# Nanobody recognition of a DUF1904 domain-containing protein

Target, a DUF1904 domain-containing protein from Bacteroidales: MPFLRFHAVEKSRLDLVGERLISEIVRTLGCPRETVVIEAIDSSFISGHEQFQAYPFVKVEYFKRPLEQQNAVAKIIFECLKEIGYPESDVYFSFLEKDCYYENGEVIK

Starting nanobody: QVQLQESGGGSVQAGGSLTLSCAASGYTEGIYSMGWFRQAPGKENEGVAAIVIEDGITTYADSVKGRFTISRDNAKDTVYLRMNSLKPEDTAIYYCASQIFDPETRLYRSYWGQGTQVTVSS

Predicted complex (target, then binder):
């Protein structure tokens, strides 16, 4: 289940590319469409960091994939963000482990 | 001071057309993108259309594709939203927004207009 968490991105802008993000991620990862979760995270920055309100940083959490798929996902996110008004952004990955993931109280197999 | 000034709002009957304009002023370096956003009573702000100024790439919400067109006037730093085949569901306050380079922070910042009302009656 790929989780994409967009920080410092306005939800109303992210909505412009939401269907494209889902479709391109599904094509790249070969995962079911209903497993792609995209969030716009509301962030408050400490005093003196307000300039980061418009510099997106995106956390991708999923079960580890080959580096070529990882690179394609990062590029998809970057290109979509550019089209909706964010010319610069960071994308970083965190990998899930099967024995650490539970669905309805049961560890996945 | 960066300012975005919208105009062109008003009331029309369903099936009618309106064109909104937004003029940017007070910036010192380049505009990266401009776009239109709307908020209906009791609803969230939603994106309508955006244009990347340098390469002219446009993006539209699915709900307006084929009916709305975003364009720009390169000479005047103005963007337009031509709205055709208007529906009552398009009734909202329409906001212009822009990503403009801020030389003090060396980052792009979001700037917003005051909004202009569009009312579509059935």
């Amino acid at each position: 289940m790929p989780f994409l968490r967009f920080h410092a991105v306005e939800k109303s802008r992210l909505d412009l590319v939401g269907e494209r993000l889902i479709s391109e991620i599904v094509r790249t990862l070969g995962c079911p469409r209903e497993t792609v979760v995209i969030e716009a995270i509301d962030s408050s920055f400490i005093s003196g960091h307000e300039q980061f309100q418009a510099y997106p940083f995106v956390k991708v959490e999923y079960f580890k994939r080959p580096l070529e798929q990882q690179n394609a996902v990062a590029k998809i996110i970057f290109e979509c963000l550019k089209e909706i008004g964010y010319p610069e952004s960071d994308v970083y990955f965190s990998f899930l482990e099967k024995d650490c993931y539970y669905e309805n109280g049961e560890v996945i197999k | 001071q960066v300012q975005l000034q919208e105009s062109g709002g008003g009331s029309v009957q369903a099936g009618g057309s309106l064109t909104l304009s937004c003029a940017a002023s007070g910036y010192t370096e380049g505009i990266y993108s401009m776009g239109w956003f709307r908020q209906a009573p009791g609803k969230e702000n939603e994106g309508v259309a955006a244009i990347v100024i340098e390469d002219g790439i446009t993006t539209y919400a699915d709900s307006v594709k084929g009916r709305f067109t975003i364009s720009r006037d390169n000479a005047k730093d103005t963007v337009y939203l031509r709205m055709n085949s208007l529906k009552p569901e398009d009734t909202a306050i329409y906001y212009c927004a822009s990503q403009i380079f801020d030389p003090e922070t060396r980052l792009y910042r979001s700037y917003w207009g005051q909004g202009t009302q569009v009312t579509v009656s059935s």

The site joined a largely helical target stretch, Glu10 to Leu16, with a helix end and loop running from Lys82 to Pro87 and a neighbouring loop around Tyr55. The nanobody's framework lay against the first stretch, CDR1 and CDR2 covered the helix end, and CDR3 reached across the loops. Structures and outcomes alike came from computed predictions, with nothing measured in a laboratory. All mutations were in the binder, and the starting design served as the first lead.

## 1. Ser33Tyr and Ser98Trp

With Ser33Tyr in CDR1 and Ser98Trp in CDR3, predicted binding was far weaker, and the starting design was kept. Both serines had grazed target Arg13. Tyr33 rested against target Arg13, Ile84 and Gly85, while Trp98 found no lasting partner. Despite some new contacts nearby, binder Tyr32 lost its hydrogen bond to the target's Lys82 backbone and binder Gln99 lost its packing, which suggested crowding.

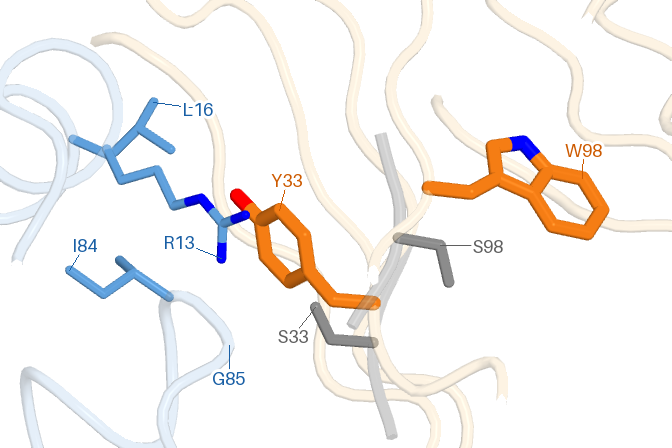
Ser33Tyr and Ser98Trp near target Arg13, Ile84 and Gly85, with old side chains gray, new ones orange and target residues blue. Throughout, dashed lines are the polar contacts of just the one model drawn; the text follows the consensus of the predictions, so the two can differ.

## 2. Gln99Asn and Arg109Tyr

The CDR3 mutations Gln99Asn and Arg109Tyr were predicted to boost binding, and this variant became the current lead. The shorter amide at 99 preserved packing against target Arg13 and Gly85 and a hydrogen bond to the latter's backbone. Position 109 remained peripheral. Binder Ser33 gained a hydrogen bond to target Arg13, and binder Phe101 settled against target Pro87, so the benefit may have been indirect. Neither mutation could be credited alone.

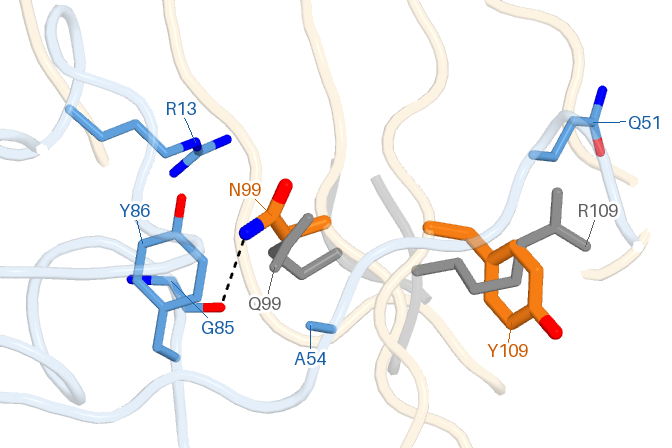
Gln99Asn and Arg109Tyr with target Arg13, Gln51, Ala54 and Gly85.

## 3. Tyr32Lys and Tyr108Arg

Tyr32Lys in CDR1 and Tyr108Arg in CDR3 were expected to reduce affinity sharply and were discarded. Tyr32 had lain against target Lys82, Gly85 and Pro87, and Tyr108 against target Tyr55, Pro56, Tyr86 and Pro87. The variant could not be placed reliably. Flexible cations were probably poor substitutes for rings on this proline-rich, aromatic surface.

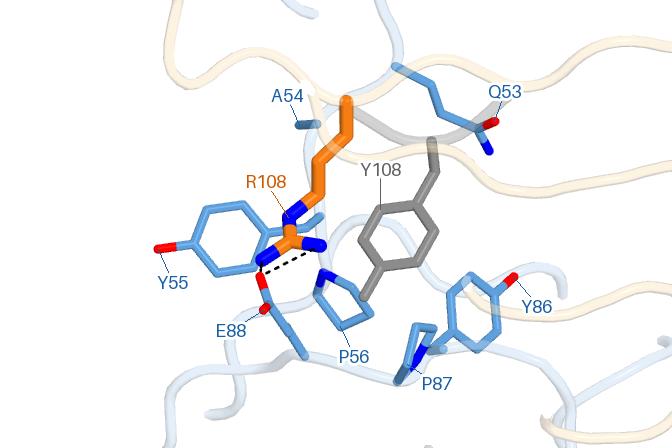
Tyr108Arg with target Tyr55, Pro56, Tyr86 and Pro87.

## 4. Tyr32Asn and Leu107Ile

Combining Tyr32Asn with Leu107Ile in CDR3 gave a design inferior by the score to the current lead. Asn32 still touched target Pro87, but its hydrogen bond went to the backbone of target Gly85 instead of Lys82. Ile107 gave up leucine's contact with target Phe52. Reduced packing was a plausible cause.

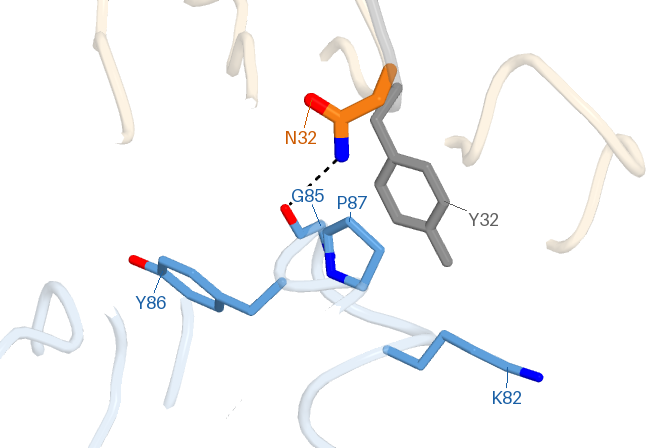
Tyr32Asn with target Lys82, Gly85 and Pro87.

## 5. Gly35Asp and Arg106Leu

Gly35Asp in CDR1 and Arg106Leu in CDR3 left predicted binding about level and were not retained. Asp35 formed a salt bridge with target Arg13, which glycine had scarcely reached. Leu106 surrendered arginine's salt bridge to target Glu88 and hydrogen bond to target Tyr55. The gain may have offset the losses.

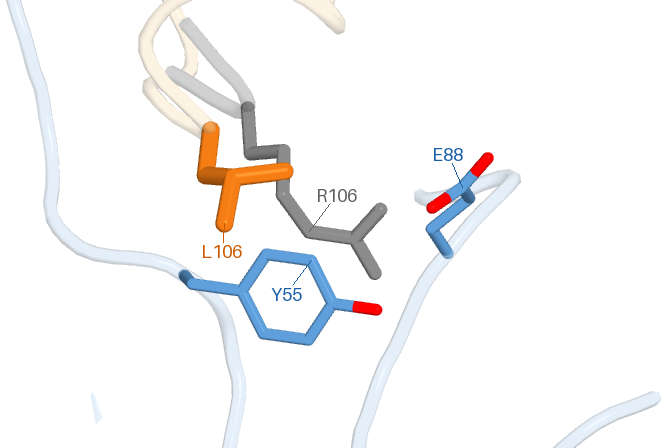
Arg106Leu beside target Tyr55 and Glu88.

## 6. Ser33Gly and Phe101Glu

The variant carrying Ser33Gly and the CDR3 mutation Phe101Glu was expected to be a much weaker binder and was set aside. Ser33 had hydrogen-bonded to target Arg13, and Phe101 had covered target Tyr55, Pro87 and Glu88. No dependable binding mode emerged. The missing hydroxyl, the missing ring or a new negative charge near target Glu88 could each have contributed.

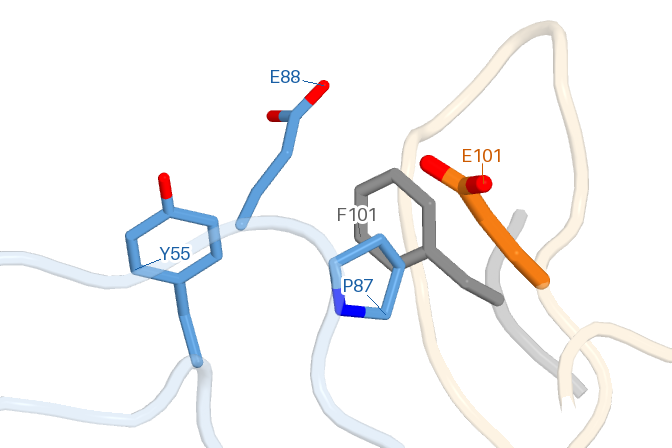
Phe101Glu, overlaid on the earlier design's pose, near target Tyr55, Pro87 and Glu88.

## 7. Tyr32Thr and Tyr108Asn

Together, Tyr32Thr and Tyr108Asn were predicted to diminish binding, so the current lead stood. The new side chains hydrogen-bonded to the target backbone at Gly85 and Ala54, respectively. Their packing, however, shrank to target Pro87 for Thr32 and target Tyr86 for Asn108. Small polar groups apparently could not replace broad aromatic faces.

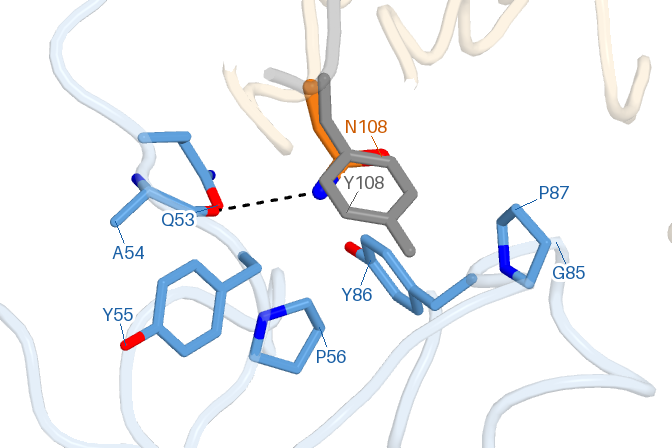
Tyr108Asn with target Ala54, Tyr55, Tyr86 and Pro87.

## 8. Thr59Ser and Ser110Gly

Expected affinity hardly moved with Thr59Ser in CDR2 and Ser110Gly in CDR3, and neither was adopted. Ser59 met target Leu16 as threonine had, suggesting that the methyl group was dispensable. Gly110 lost serine's hydrogen bond to target Glu10, while binder Tyr108 gained a possibly compensating backbone bond with target Gln53.

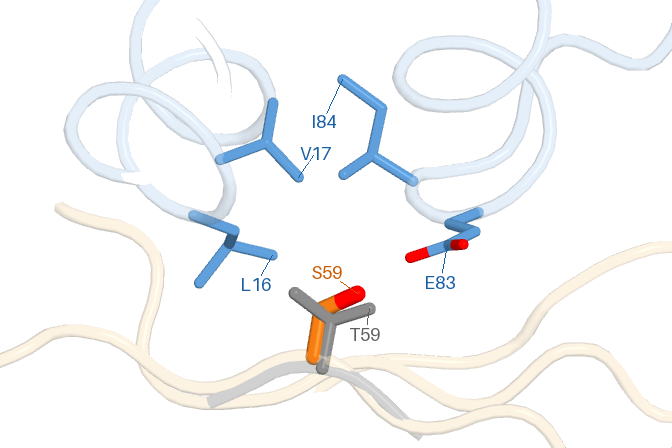
Thr59Ser near target Leu16, Val17, Glu83 and Ile84.

## 9. Leu107Ile and Tyr109Asn

Leu107Ile with Tyr109Asn was roughly equal by the score, leaving the current lead in place. Ile107 again withdrew from target Phe52, and Asn109 lost tyrosine's glancing contact with target Gln51. This edge of the interface seemed tolerant, making Tyr32Asn the likelier source of the decline in trial 4.

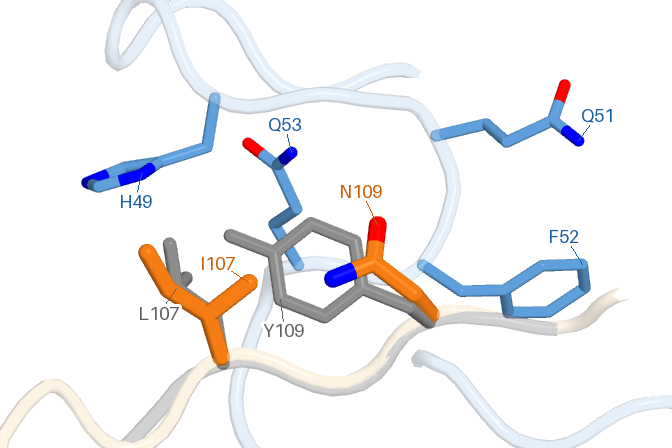
Leu107Ile and Tyr109Asn with target His49, Gln51, Phe52 and Gln53.

## 10. Arg106Phe and Tyr111Ser

Predicted binding was much weaker after the CDR3 mutations Arg106Phe and Tyr111Ser, and both were dropped. The complex could not be modelled with confidence. Phenylalanine could not reproduce arginine's polar bonds to target Tyr55 and Glu88, although their loss had been tolerated alongside Asp35. Tyr111 had made no persistent target contact, so the contacts left the size of the fall unexplained.

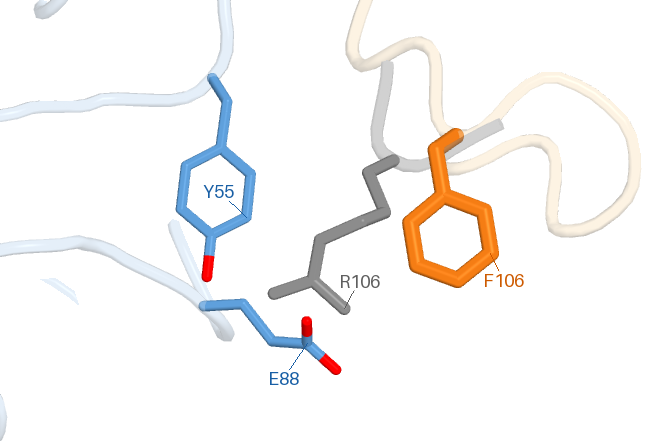
Arg106Phe, overlaid on the earlier design's pose, beside target Tyr55 and Glu88.

## 11. Ile100Asn and Leu107Arg

Ile100Asn and Leu107Arg, both in CDR3, were expected to enhance affinity and joined the current lead. Neither residue at 100 engaged the target steadily, and Arg107 leaned on target Phe52 as leucine had. Binder Tyr108 gained a backbone hydrogen bond with target Gln53, but that bond had appeared without net benefit in trials 5 and 8. The contacts offered no clear explanation.

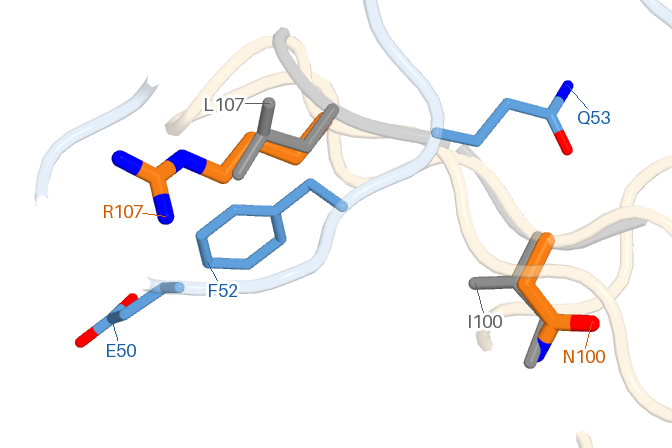
Leu107Arg and Ile100Asn with target Glu50, Phe52 and Gln53.

## 12. Tyr32Asn and Arg106Glu

Pairing Tyr32Asn with Arg106Glu was predicted to diminish binding greatly, and the current lead was unchanged. Asn32 kept only its contact with target Pro87. Glu106 forfeited the bonds to target Tyr55 and Glu88, and other CDR3 packing loosened. The fall exceeded that in trial 4, perhaps because an acid had replaced the salt-bridge partner of target Glu88.

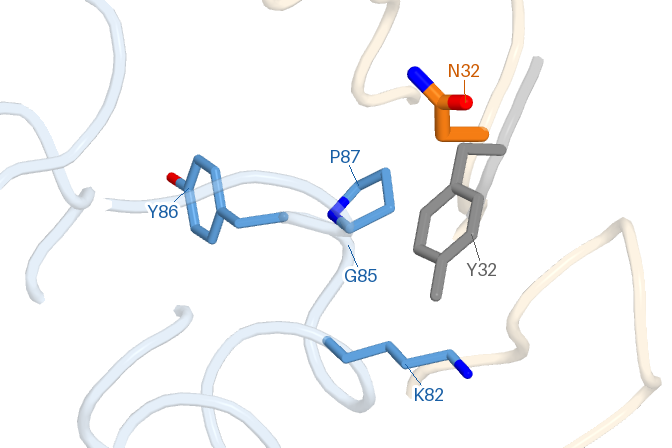
Tyr32Asn near target Lys82, Gly85, Tyr86 and Pro87.

## 13. Phe101Val and Ser110Gln

Phe101Val and Ser110Gln produced a design far inferior by the score, which was not carried forward. Phe101 had rested on target Pro87 and Glu88, and Ser110 had hydrogen-bonded to target Glu10 and Gln53. The variant's placement was uncertain. Since glycine had been tolerated at 110, glutamine's bulk or the loss of the ring at 101 seemed likelier causes than the missing hydroxyl.

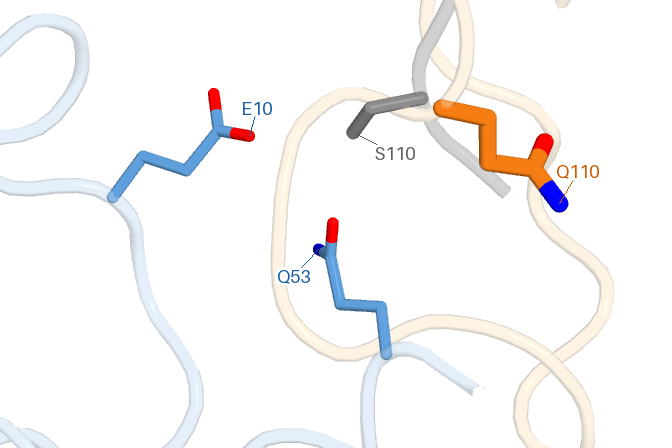
Ser110Gln with target Glu10 and Gln53.

## 14. Tyr32Phe and Phe101Tyr

With Tyr32Phe and Phe101Tyr, the nanobody was expected to be a weaker binder than the current lead. Both rings kept their packing, and Tyr101 added a hydrogen bond to target Glu88. Phe32, however, lacked the hydroxyl that had reached the target's Lys82 backbone, and binder Tyr108 lost hold of target Gln53. This hinted that the hydroxyl at 32 mattered, though it was not tested alone.

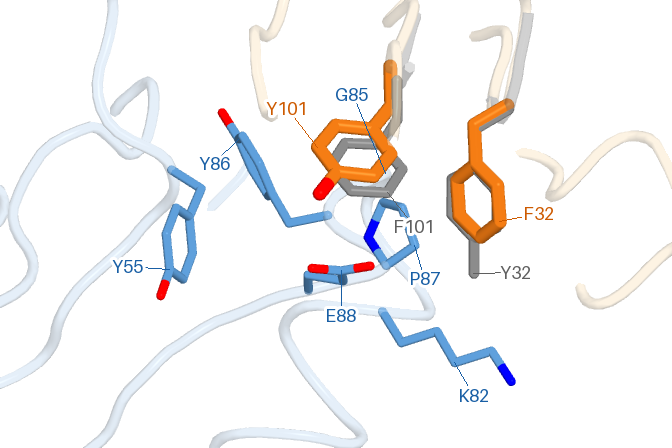
Tyr32Phe and Phe101Tyr with target Lys82, Gly85, Pro87 and Glu88.

## 15. Tyr32Asn and Tyr108His

Tyr32Asn and Tyr108His were expected to reduce affinity steeply, and neither was kept. Asn32 again bonded to the backbone of target Gly85 rather than Lys82. His108 still met target Tyr55, Pro56 and Tyr86, but lost the packing on target Pro87 and the hydrogen bond to the target's Glu88 backbone. The smaller ring probably lacked tyrosine's reach.

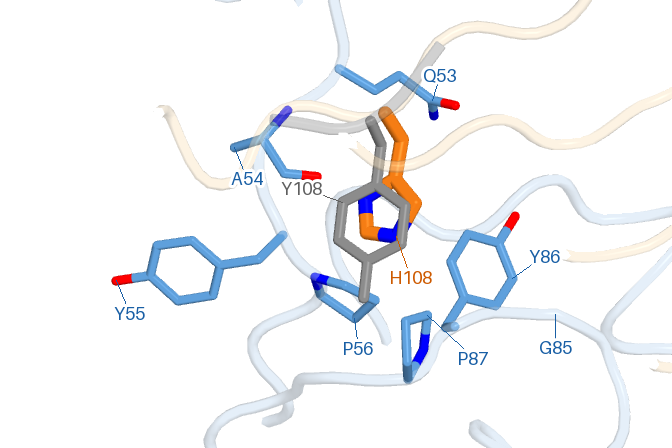
Tyr108His with target Gln53, Tyr55, Pro56, Tyr86 and Pro87.

## 16. Arg106Asn and Tyr109Arg

Arg106Asn and Tyr109Arg made predicted binding far weaker, and the current lead remained. Asn106 lost arginine's grip on target Tyr55 and Glu88, while position 109 shifted from target Phe52 to Gln53. Binder Ser33 and Asn99 also lost contacts with target Arg13. Arg109 had been present at the start, and its return may have compounded the loss at 106.

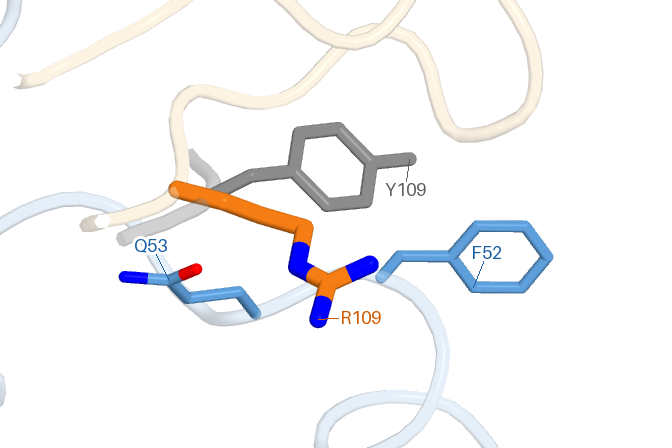
Tyr109Arg beside target Phe52 and Gln53.

## The final design and the target's preferences

The best design came from trial 11 and carried Gln99Asn, Ile100Asn, Leu107Arg and Arg109Tyr. Its interface was confidently modelled, and its predicted binding was far stronger than at the start.

Final nanobody: QVQLQESGGGSVQAGGSLTLSCAASGYTEGIYSMGWFRQAPGKENEGVAAIVIEDGITTYADSVKGRFTISRDNAKDTVYLRMNSLKPEDTAIYYCASNNFDPETRRYYSYWGQGTQVTVSS

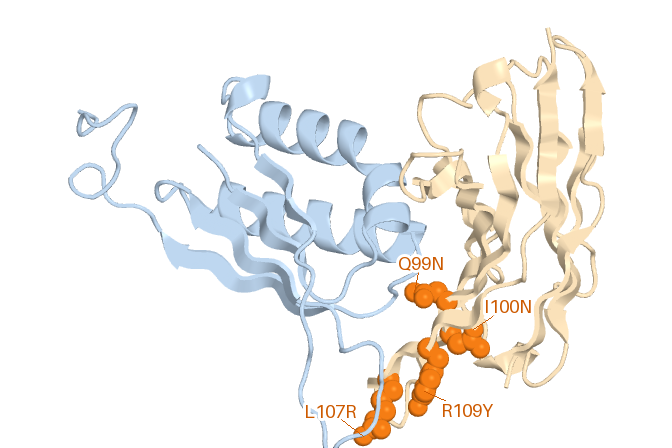
The final complex, with the target pale blue, the binder pale orange and side chains that differ from the start as orange spheres.

The predictions favored aromatic side chains around target Pro87: tyrosines at binder positions 32 and 108, each combining packing with a hydrogen bond to the target backbone, and phenylalanine at 101. They also favored arginine at 106 facing target Tyr55 and Glu88, compact polar residues at 33 and 99 beside target Arg13, and a small residue at 110. Binder Asn100 and Arg107 helped as a pair. Binder Phe37, Glu44 and Gly47 held target Lys11 to Arg13, and binder Val52 and Ile57 met target Glu83, but these were never varied.

Because mutations came in pairs, individual preferences remained inferences. The predictions argued against shrinking or removing the central rings, adding bulk at 33 and 98 together, placing acids near target Glu88, and giving up binder Arg106 without a compensating interaction.